The target was a bacterial protein of the C_GCAxxG_C_C family. Its binding site consisted mostly of loops, with several residues contributed by helices, and the binder was a nanobody (VHH). All structures and binding effects described here were predicted by computation, and none was measured.

Target sequence: MSRISLGDEKHKKGYSCSQAVACVFCDEMGLDEETVFKLTEGFGAGMADMQGVCGALSGAAMVIGMKNSTANLGQPDSKAATMKTVRELVAKFRDMNGSTICKDLKGMETGKVLRSCPGCIEDAIKLTEEALAKMEE

Starting nanobody sequence: QGQLVESGGGLVQPGGSLRLSCADAGDIFEINYMAWYRQAPGKERELVARISGEGTPKYADFVKGRFTISRDNAKSTLYLQMNSLKPEDTAMYYCARLGIFDDGELYWGQGTRVTVSA

Backbone model:
Amino acid sequence: MSRISLGDEKHKKGYSCSQAVACVFCDEMGLDEETVFKLTEGFGAGMADMQGVCGALSGAAMVIGMKNSTANLGQPDSKAATMKTVRELVAKFRDMNGSTICKDLKGMETGKVLRSCPGCIEDAIKLTEEALAKMEE
Amino acid sequence: QGQLVESGGGLVQPGGSLRLSCADAGDIFEINYMAWYRQAPGKERELVARISGEGTPKYADFVKGRFTISRDNAKSTLYLQMNSLKPEDTAMYYCARLGIFDDGELYWGQGTRVTVSA
Repeated sequence: MSRISLGDEKHKKGYSCSQAVACVFCDEMGLDEETVFKLTEGFGAGMADMQGVCGALSGAAMVIGMKNSTANLGQPDSKAATMKTVRELVAKFRDMNGSTICKDLKGMETGKVLRSCPGCIEDAIKLTEEALAKMEE
Repeated sequence: QGQLVESGGGLVQPGGSLRLSCADAGDIFEINYMAWYRQAPGKERELVARISGEGTPKYADFVKGRFTISRDNAKSTLYLQMNSLKPEDTAMYYCARLGIFDDGELYWGQGTRVTVSA
């Protein structure tokens, strides 16, 4: 089953956008699903009030952080590379969908949906797979 | 998700008033953003007003202080008080819920018709 299909299945079970995206990358993150599920729960619905960033993007950012960070606690040295990868992913998502903000994507102000929740999850999973593949080069 | 049921529409004269109600049969009404949209024949649906779970409203520019959105969380009911109605306000009015647990997916009621004419 593809990560996109698995993410859709999880979302239909009640996972938030952030949980559905991150939980299909547990193998790449080196974490169990229960831990990833808990860590991502608060990012759904634009950090719970729809005014923040799309939860699918928050989930993707966590995956990239877990994969790319060196975790050098004594001398942090990986945030520039991590944020560069996340920035590129976010920019691609914005180009595809017209916004990265939950309320915009869901049409809170206009009544016009820019991208559905399943669509945002699909897009974020694709972009995360692309980002991870590029990191292995 | 739960049903949204609008009521209170009708025929009024210019300058008149109407109060629209929307009953939300779903649970956890108090945390969701709620909104009123309207759609006139041949036009796109547009936001009239929205209100946060905490009661903070925002209005479309065309409202110009004529309408007031409110919510009664104890009754799971959304309201739109419409005053100084104009013929341009004639439209189908829809209650909408942006469900936090559904990652902000927008859900509509069936609508209630408002007609403003002499």

Residues were numbered sequentially along each chain, without an antibody numbering scheme. Each mutant was built on and compared with the working design, the best design up to that point.

After L98H, in CDR3, binding to the target was predicted to improve. Leu98 had rested against target Met50 and Met108, and histidine kept both contacts while also reaching target Lys106. A flat, polar ring may have suited this boundary between methionines and a charged residue better than leucine did. Elsewhere, binder Tyr37 gained a hydrogen bond to the backbone of target Gly111, and binder Asp103 lost one to target His11. L98H was carried forward.

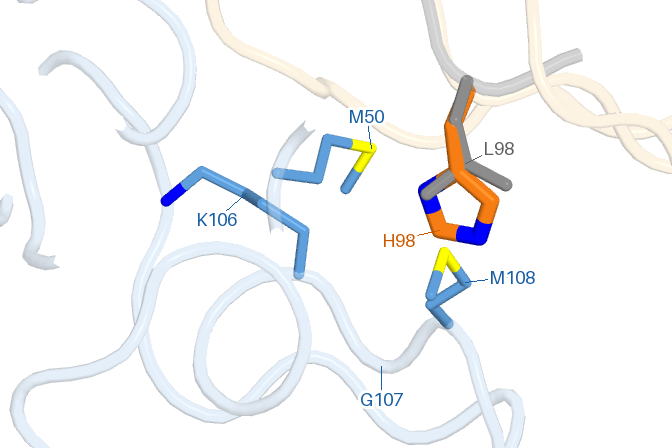
The L98H substitution, with the old side chain in gray, the new one in orange, and target Met50, Lys106, Gly107 and Met108 in blue. Here and below, any dashes link polar atoms that lie close in one sampled model; the text goes by what most predictions agree on, which may be fewer bonds.

The pair I28H and D103G had a favorable computed effect on binding. Position 28, in CDR1, made no lasting target contact as either residue. Asp103, in CDR3, had lain against target Ser16 and Cys17 and hydrogen-bonded to the backbone of Cys17 and Ala45, whereas glycine only grazed this region. Binder Glu105 gained contact with target Ser116, but the contacts did not readily explain the improvement. Both substitutions entered the working design.

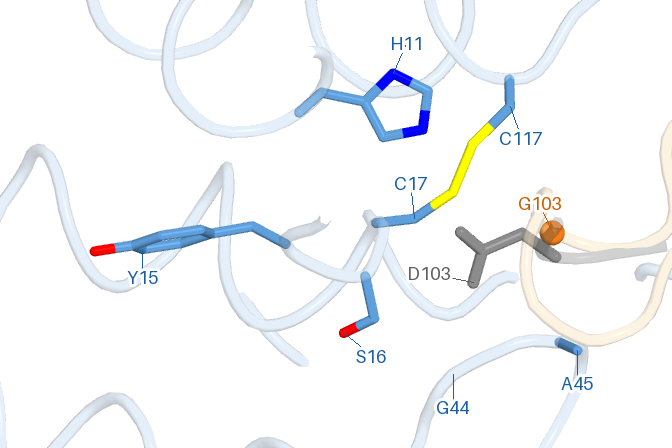
D103G near target Ser16, Cys17, Ala45 and Cys117.

When I100Y and E105D were modeled, the complex was strongly destabilized. In CDR3, Ile100 had contacted target Ala45 and Met50, while Glu105 had lain along target Lys106, Ser116 and Cys117 and hydrogen-bonded to the Cys117 backbone. The mutant could not be placed reliably, so its contacts were unknown. Tyrosine may have been too bulky, or aspartate too short. The working design was retained.

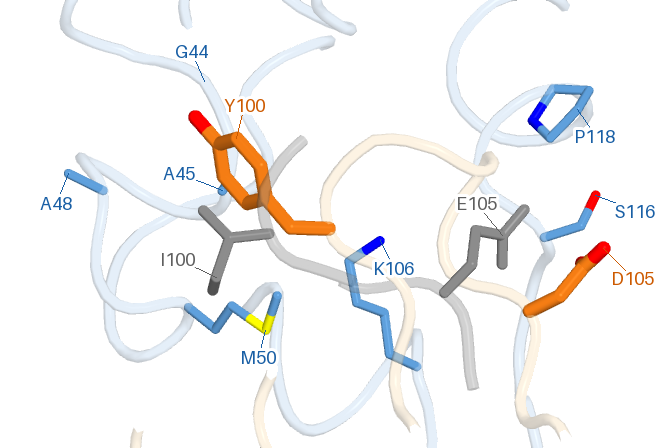
I100Y and E105D with target Ala45, Met50, Lys106 and Ser116.

After H98W and G103D, predicted binding was reduced. Trp98 kept the histidine's partners and added contact with target Gly107 and a hydrogen bond to the Lys106 backbone. Asp103, unlike glycine, hydrogen-bonded to target His11 and the Cys17 backbone. However, binder Glu105 lost target Ser116, and binder Leu106 lost target Gly111. The large indole may have gained its contacts at its neighbors' expense. This mutant was set aside.

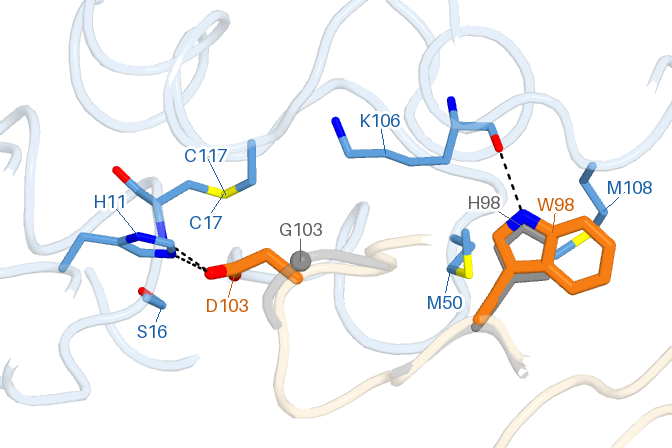
H98W and G103D with target His11, Cys17, Met50, Lys106 and Met108.

With Y33K and E105V, the modeled complex was greatly destabilized, and no dependable binding arrangement emerged. Tyr33, in CDR1, had contacted target Asp49 and Met108 and hydrogen-bonded to the Asp49 backbone. Lysine lacks that aromatic surface, and valine lacks the reach and polarity of binder Glu105, so either change could have been responsible. Neither was kept.

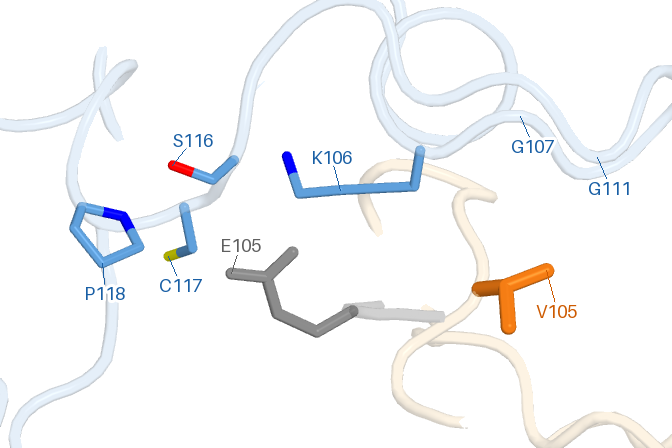
E105V, overlaid on the earlier design's pose, with target Lys106, Ser116 and Cys117.

After F101V and G103D, predicted binding improved. Neither residue at CDR3 position 101 engaged the target consistently. Asp103 replaced the glycine's faint contacts, settling against target Ser16, Cys17 and Cys117 and hydrogen-bonding to the backbone of Cys17 and Ala45, as suits a carboxylate facing backbone amides. Binder Ile100 also gained target Ala48. Because both removing and restoring Asp103 had accompanied improvements, its own contribution remained unresolved. The working design now carried I28H, L98H and F101V, with aspartate again at 103.

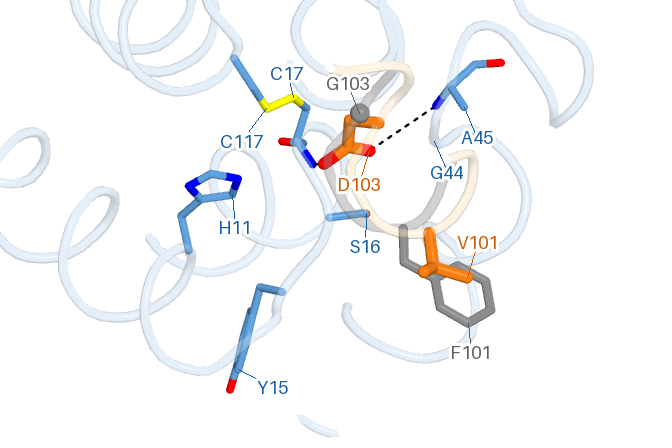
F101V and G103D with target Ser16, Cys17, Ala45 and Cys117.

R50M with D103H was computed to be highly unfavorable for binding. Arg50, in CDR2, had formed a salt bridge with target Glu109, which the uncharged methionine merely touched. His103 hydrogen-bonded to target His11 but gave up the aspartate's bonds to the Cys17 and Ala45 backbone. These polar losses may have outweighed the new contacts, and the pair was dropped.

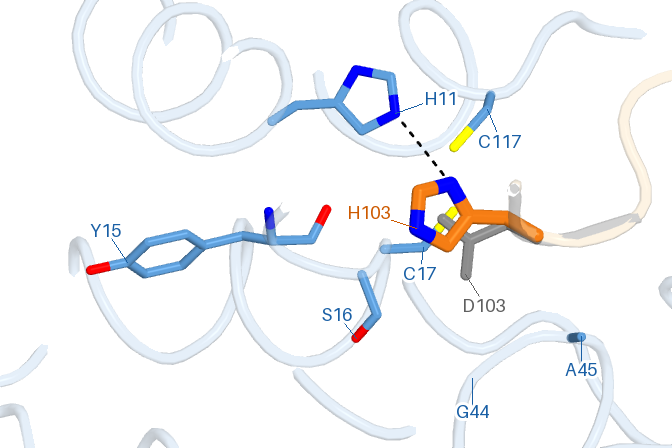
D103H with target His11, Ser16, Cys17 and Ala45.

When H98F and L106T were modeled, the complex was markedly destabilized. Phe98 touched the same target residues as histidine but offered no polar ring atoms. Leu106, in CDR3, had covered target Gly111 and Val113, whereas the smaller threonine only brushed target Lys106. Binder Tyr37 lost its bond to the Gly111 backbone, and binder Glu44 its salt bridge with target Lys112, suggesting a looser hold on this target loop. The working design stood.

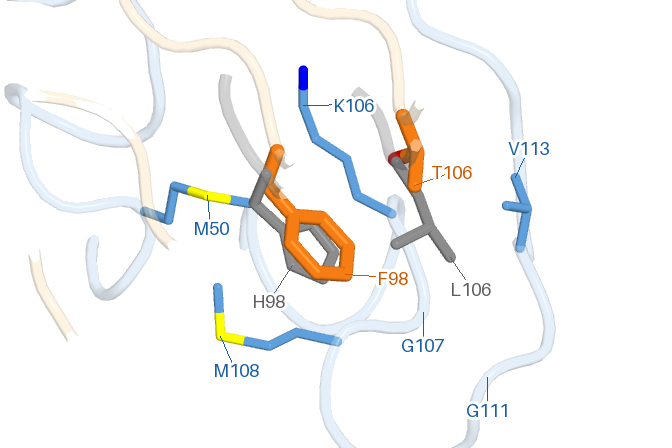
H98F and L106T with target Met50, Lys106, Met108, Gly111 and Val113.

After Y33G and L106Y, predicted binding fell sharply. Gly33 made none of the tyrosine's contacts with target Asp49, Gln51 and Met108, and Tyr106 kept target Gly111 but lost Val113. Binder Tyr37 also lost hydrogen bonds to the backbone of target Gly107 and Gly111. The cost could not be divided between the substitutions, and both were discarded.

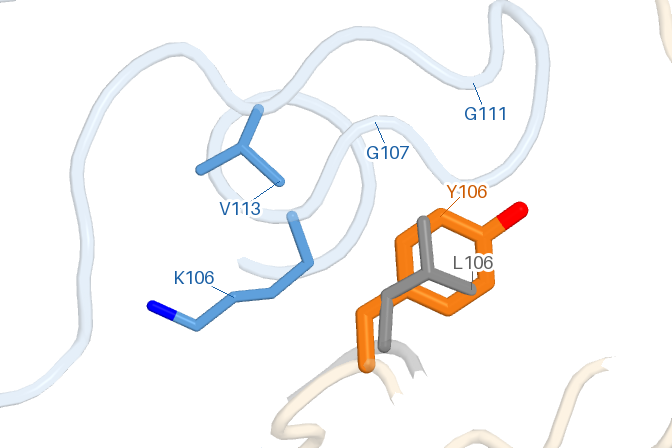
L106Y with target Lys106, Gly107, Gly111 and Val113.

Y33M alone had an unfavorable predicted effect. Methionine preserved the contact with target Met108 but lost the packing against Asp49 and the hydrogen bonds to its backbone and to Gln51. This isolated change suggested that hydrophobic bulk could not replace the tyrosine's ring and hydroxyl. Tyr33 was retained.

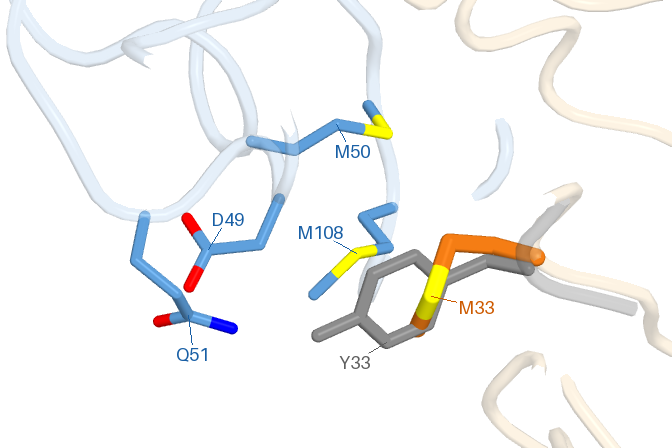
Y33M with target Asp49, Met50, Gln51 and Met108.

Modeling D103E with G104W gave a much less stable complex. Gly104, in CDR3, had lightly touched target Ala45, Met50 and Lys106. Tryptophan instead lay against target His11, Gly14, Tyr15, Ser16 and Cys117, while binder Glu103 held none of the aspartate's contacts, so the indole may have displaced its neighbor. Binder Arg50 also came near the like-charged target Lys103. The mutant was not pursued.

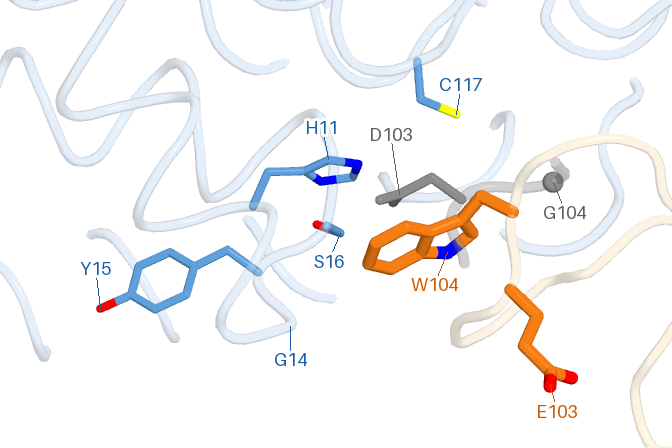
D103E and G104W, with the old binder overlaid on the new pose, beside target His11, Tyr15, Ser16 and Cys117.

After G99D and D102R, predicted binding was essentially unchanged. Position 99 made no persistent contact before or after, and Arg102 only skimmed target Cys117, where aspartate had had no steady partner. These CDR3 positions apparently tolerated changes in charge because they contributed little to the interface. The working design was left as it was.

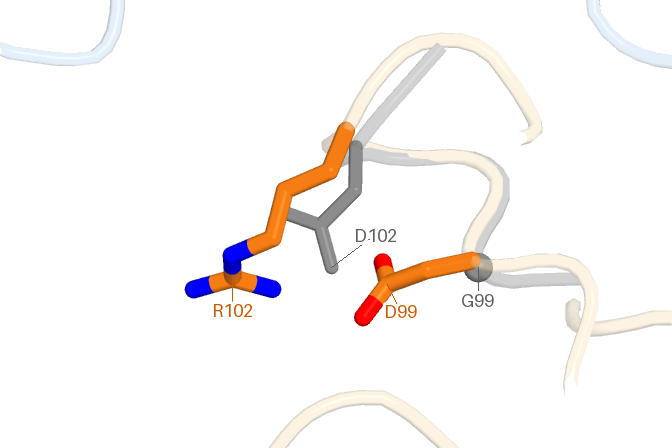
G99D and D102R, with no target residue near enough to be drawn.

R50H with D103E was computed to disfavor binding. His50 kept target Met108 but exchanged the salt bridge with Glu109 for a hydrogen bond. Binder Glu103 this time preserved the bonds to the backbone of target Cys17 and Ala45, while binder Tyr33 lost its bond to the target Asp49 backbone. The missing charge pair was a plausible cause, though not an isolated one. Neither substitution was adopted.

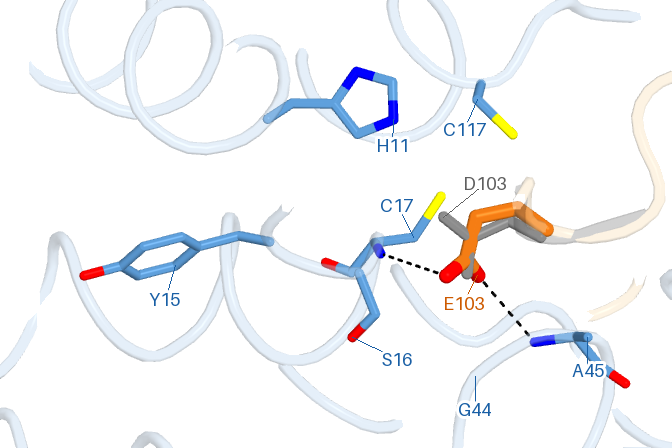
D103E with target Ser16, Cys17, Gly44, Ala45 and Cys117.

When E30D was modeled, the complex was largely unaffected. Neither acidic residue at this CDR1 position held a target contact, which probably explained the tolerance. Glu30 stayed in the working design.

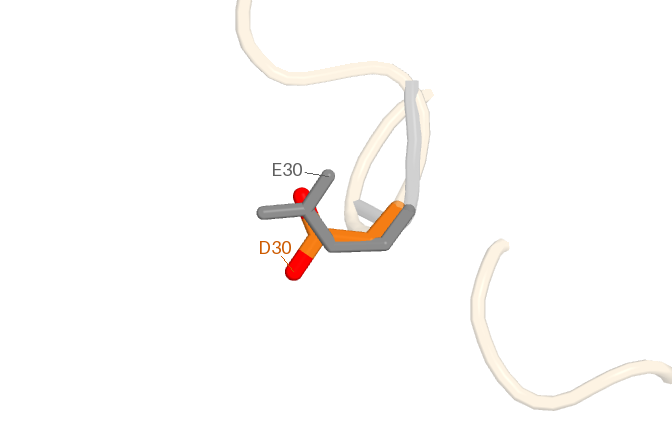
E30D, with no target residue close enough to appear.

After G104N, predicted binding was greatly reduced. Asparagine lost the glycine's light contacts and formed no steady ones. Although binder Asp103 gained target His11, binder His98 lost target Lys106, and binder Tyr37 lost target Thr110 and its bond to the Gly111 backbone. CDR3 may have needed glycine's small size or backbone freedom to seat properly, and Gly104 was kept.

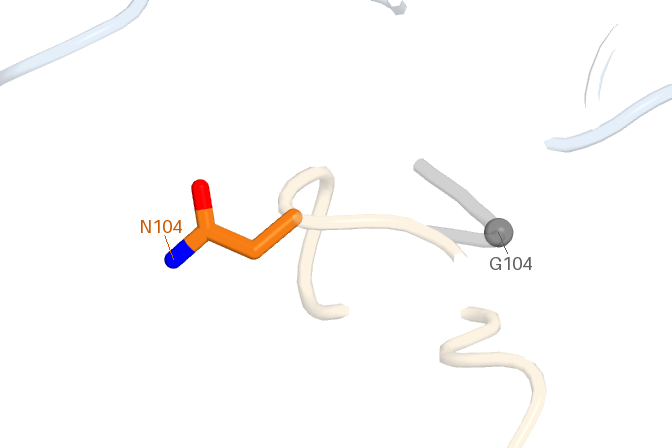
G104N, with the old binder overlaid on the new pose and no target residue near enough to be drawn.

G104Q with E105A had a strongly unfavorable computed effect. No trustworthy pose was obtained, so new contacts could not be assessed. Glutamine added bulk in place of glycine, and alanine removed most of a side chain that had lain against target Lys106 and Cys117. Either change could have disturbed the fit, and the pair was set aside.

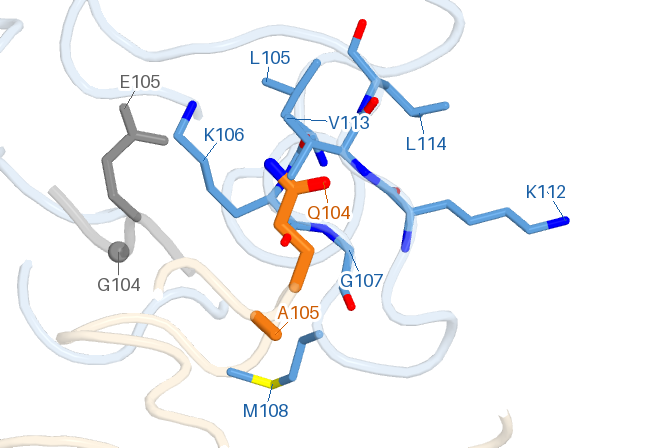
G104Q and E105A, overlaid on the earlier design's pose, with target Lys106, Gly107, Met108 and Val113.

When H98Y and G104P were modeled, the complex was severely destabilized. Tyr98 gained a hydrogen bond to the backbone of target Met108 but lost Lys106. Pro104 pressed against target Met50, Cys102, Lys106 and Cys117, while binder Asp103 lost target Ser16 and its bond to the Cys17 backbone. Rigid proline may have distorted CDR3, consistent with the other replacements of Gly104, although tyrosine could also have contributed. Neither was carried forward.

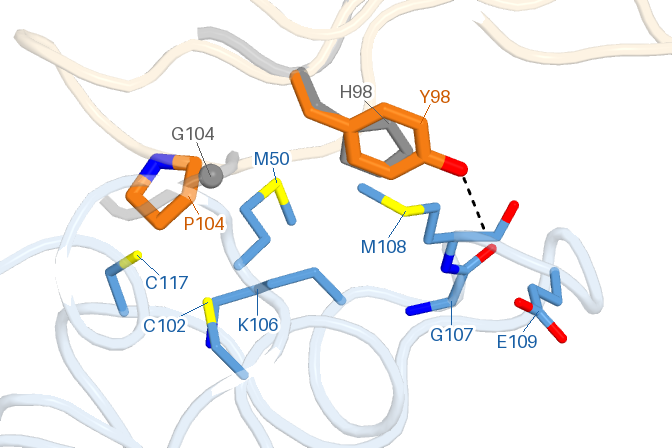
H98Y and G104P with target Met50, Cys102, Lys106, Met108 and Cys117.

The best design overall carried I28H, L98H and F101V. It was predicted to bind far better than the starting nanobody, and its interface was modeled with confidence.

Final nanobody sequence: QGQLVESGGGLVQPGGSLRLSCADAGDHFEINYMAWYRQAPGKERELVARISGEGTPKYADFVKGRFTISRDNAKSTLYLQMNSLKPEDTAMYYCARHGIVDDGELYWGQGTRVTVSA

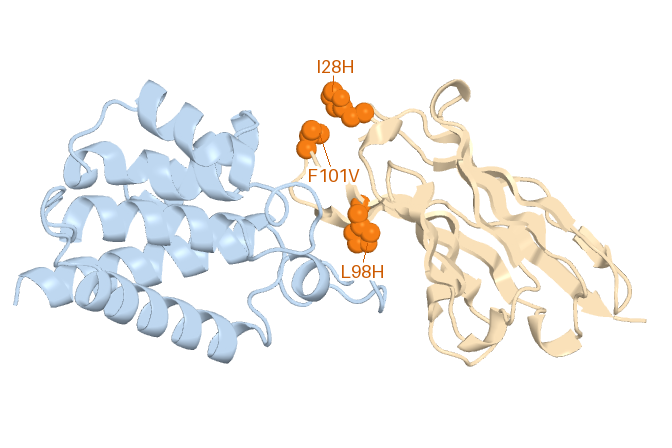
The whole final complex, with the target in pale blue, the binder in pale orange, and the I28H, L98H and F101V side chains as orange spheres.

In CDR3, the predictions favored histidine at 98 against target Met50, Lys106 and Met108, and glycine at 104. They were also consistent with aliphatic side chains at 100 and 106 and glutamate at 105, although these were changed only in pairs. Aspartate at 103 bonded to the backbone of target Cys17 and Ala45, but glycine also appeared there in an improved design. Outside CDR3, the favored binder had Tyr33 against target Asp49 and Gln51, and positive charges at 50 and 58 opposite target Glu109. Framework Tyr37, never varied, hydrogen-bonded along the backbone of target Gly107, Met108 and Gly111. Binder positions 30, 99 and 102 tolerated the changes tried. The predictions argued most directly against adding a side chain at 104 or replacing Tyr33 and, less certainly, against larger aromatic rings at 98 or losing the Arg50 salt bridge.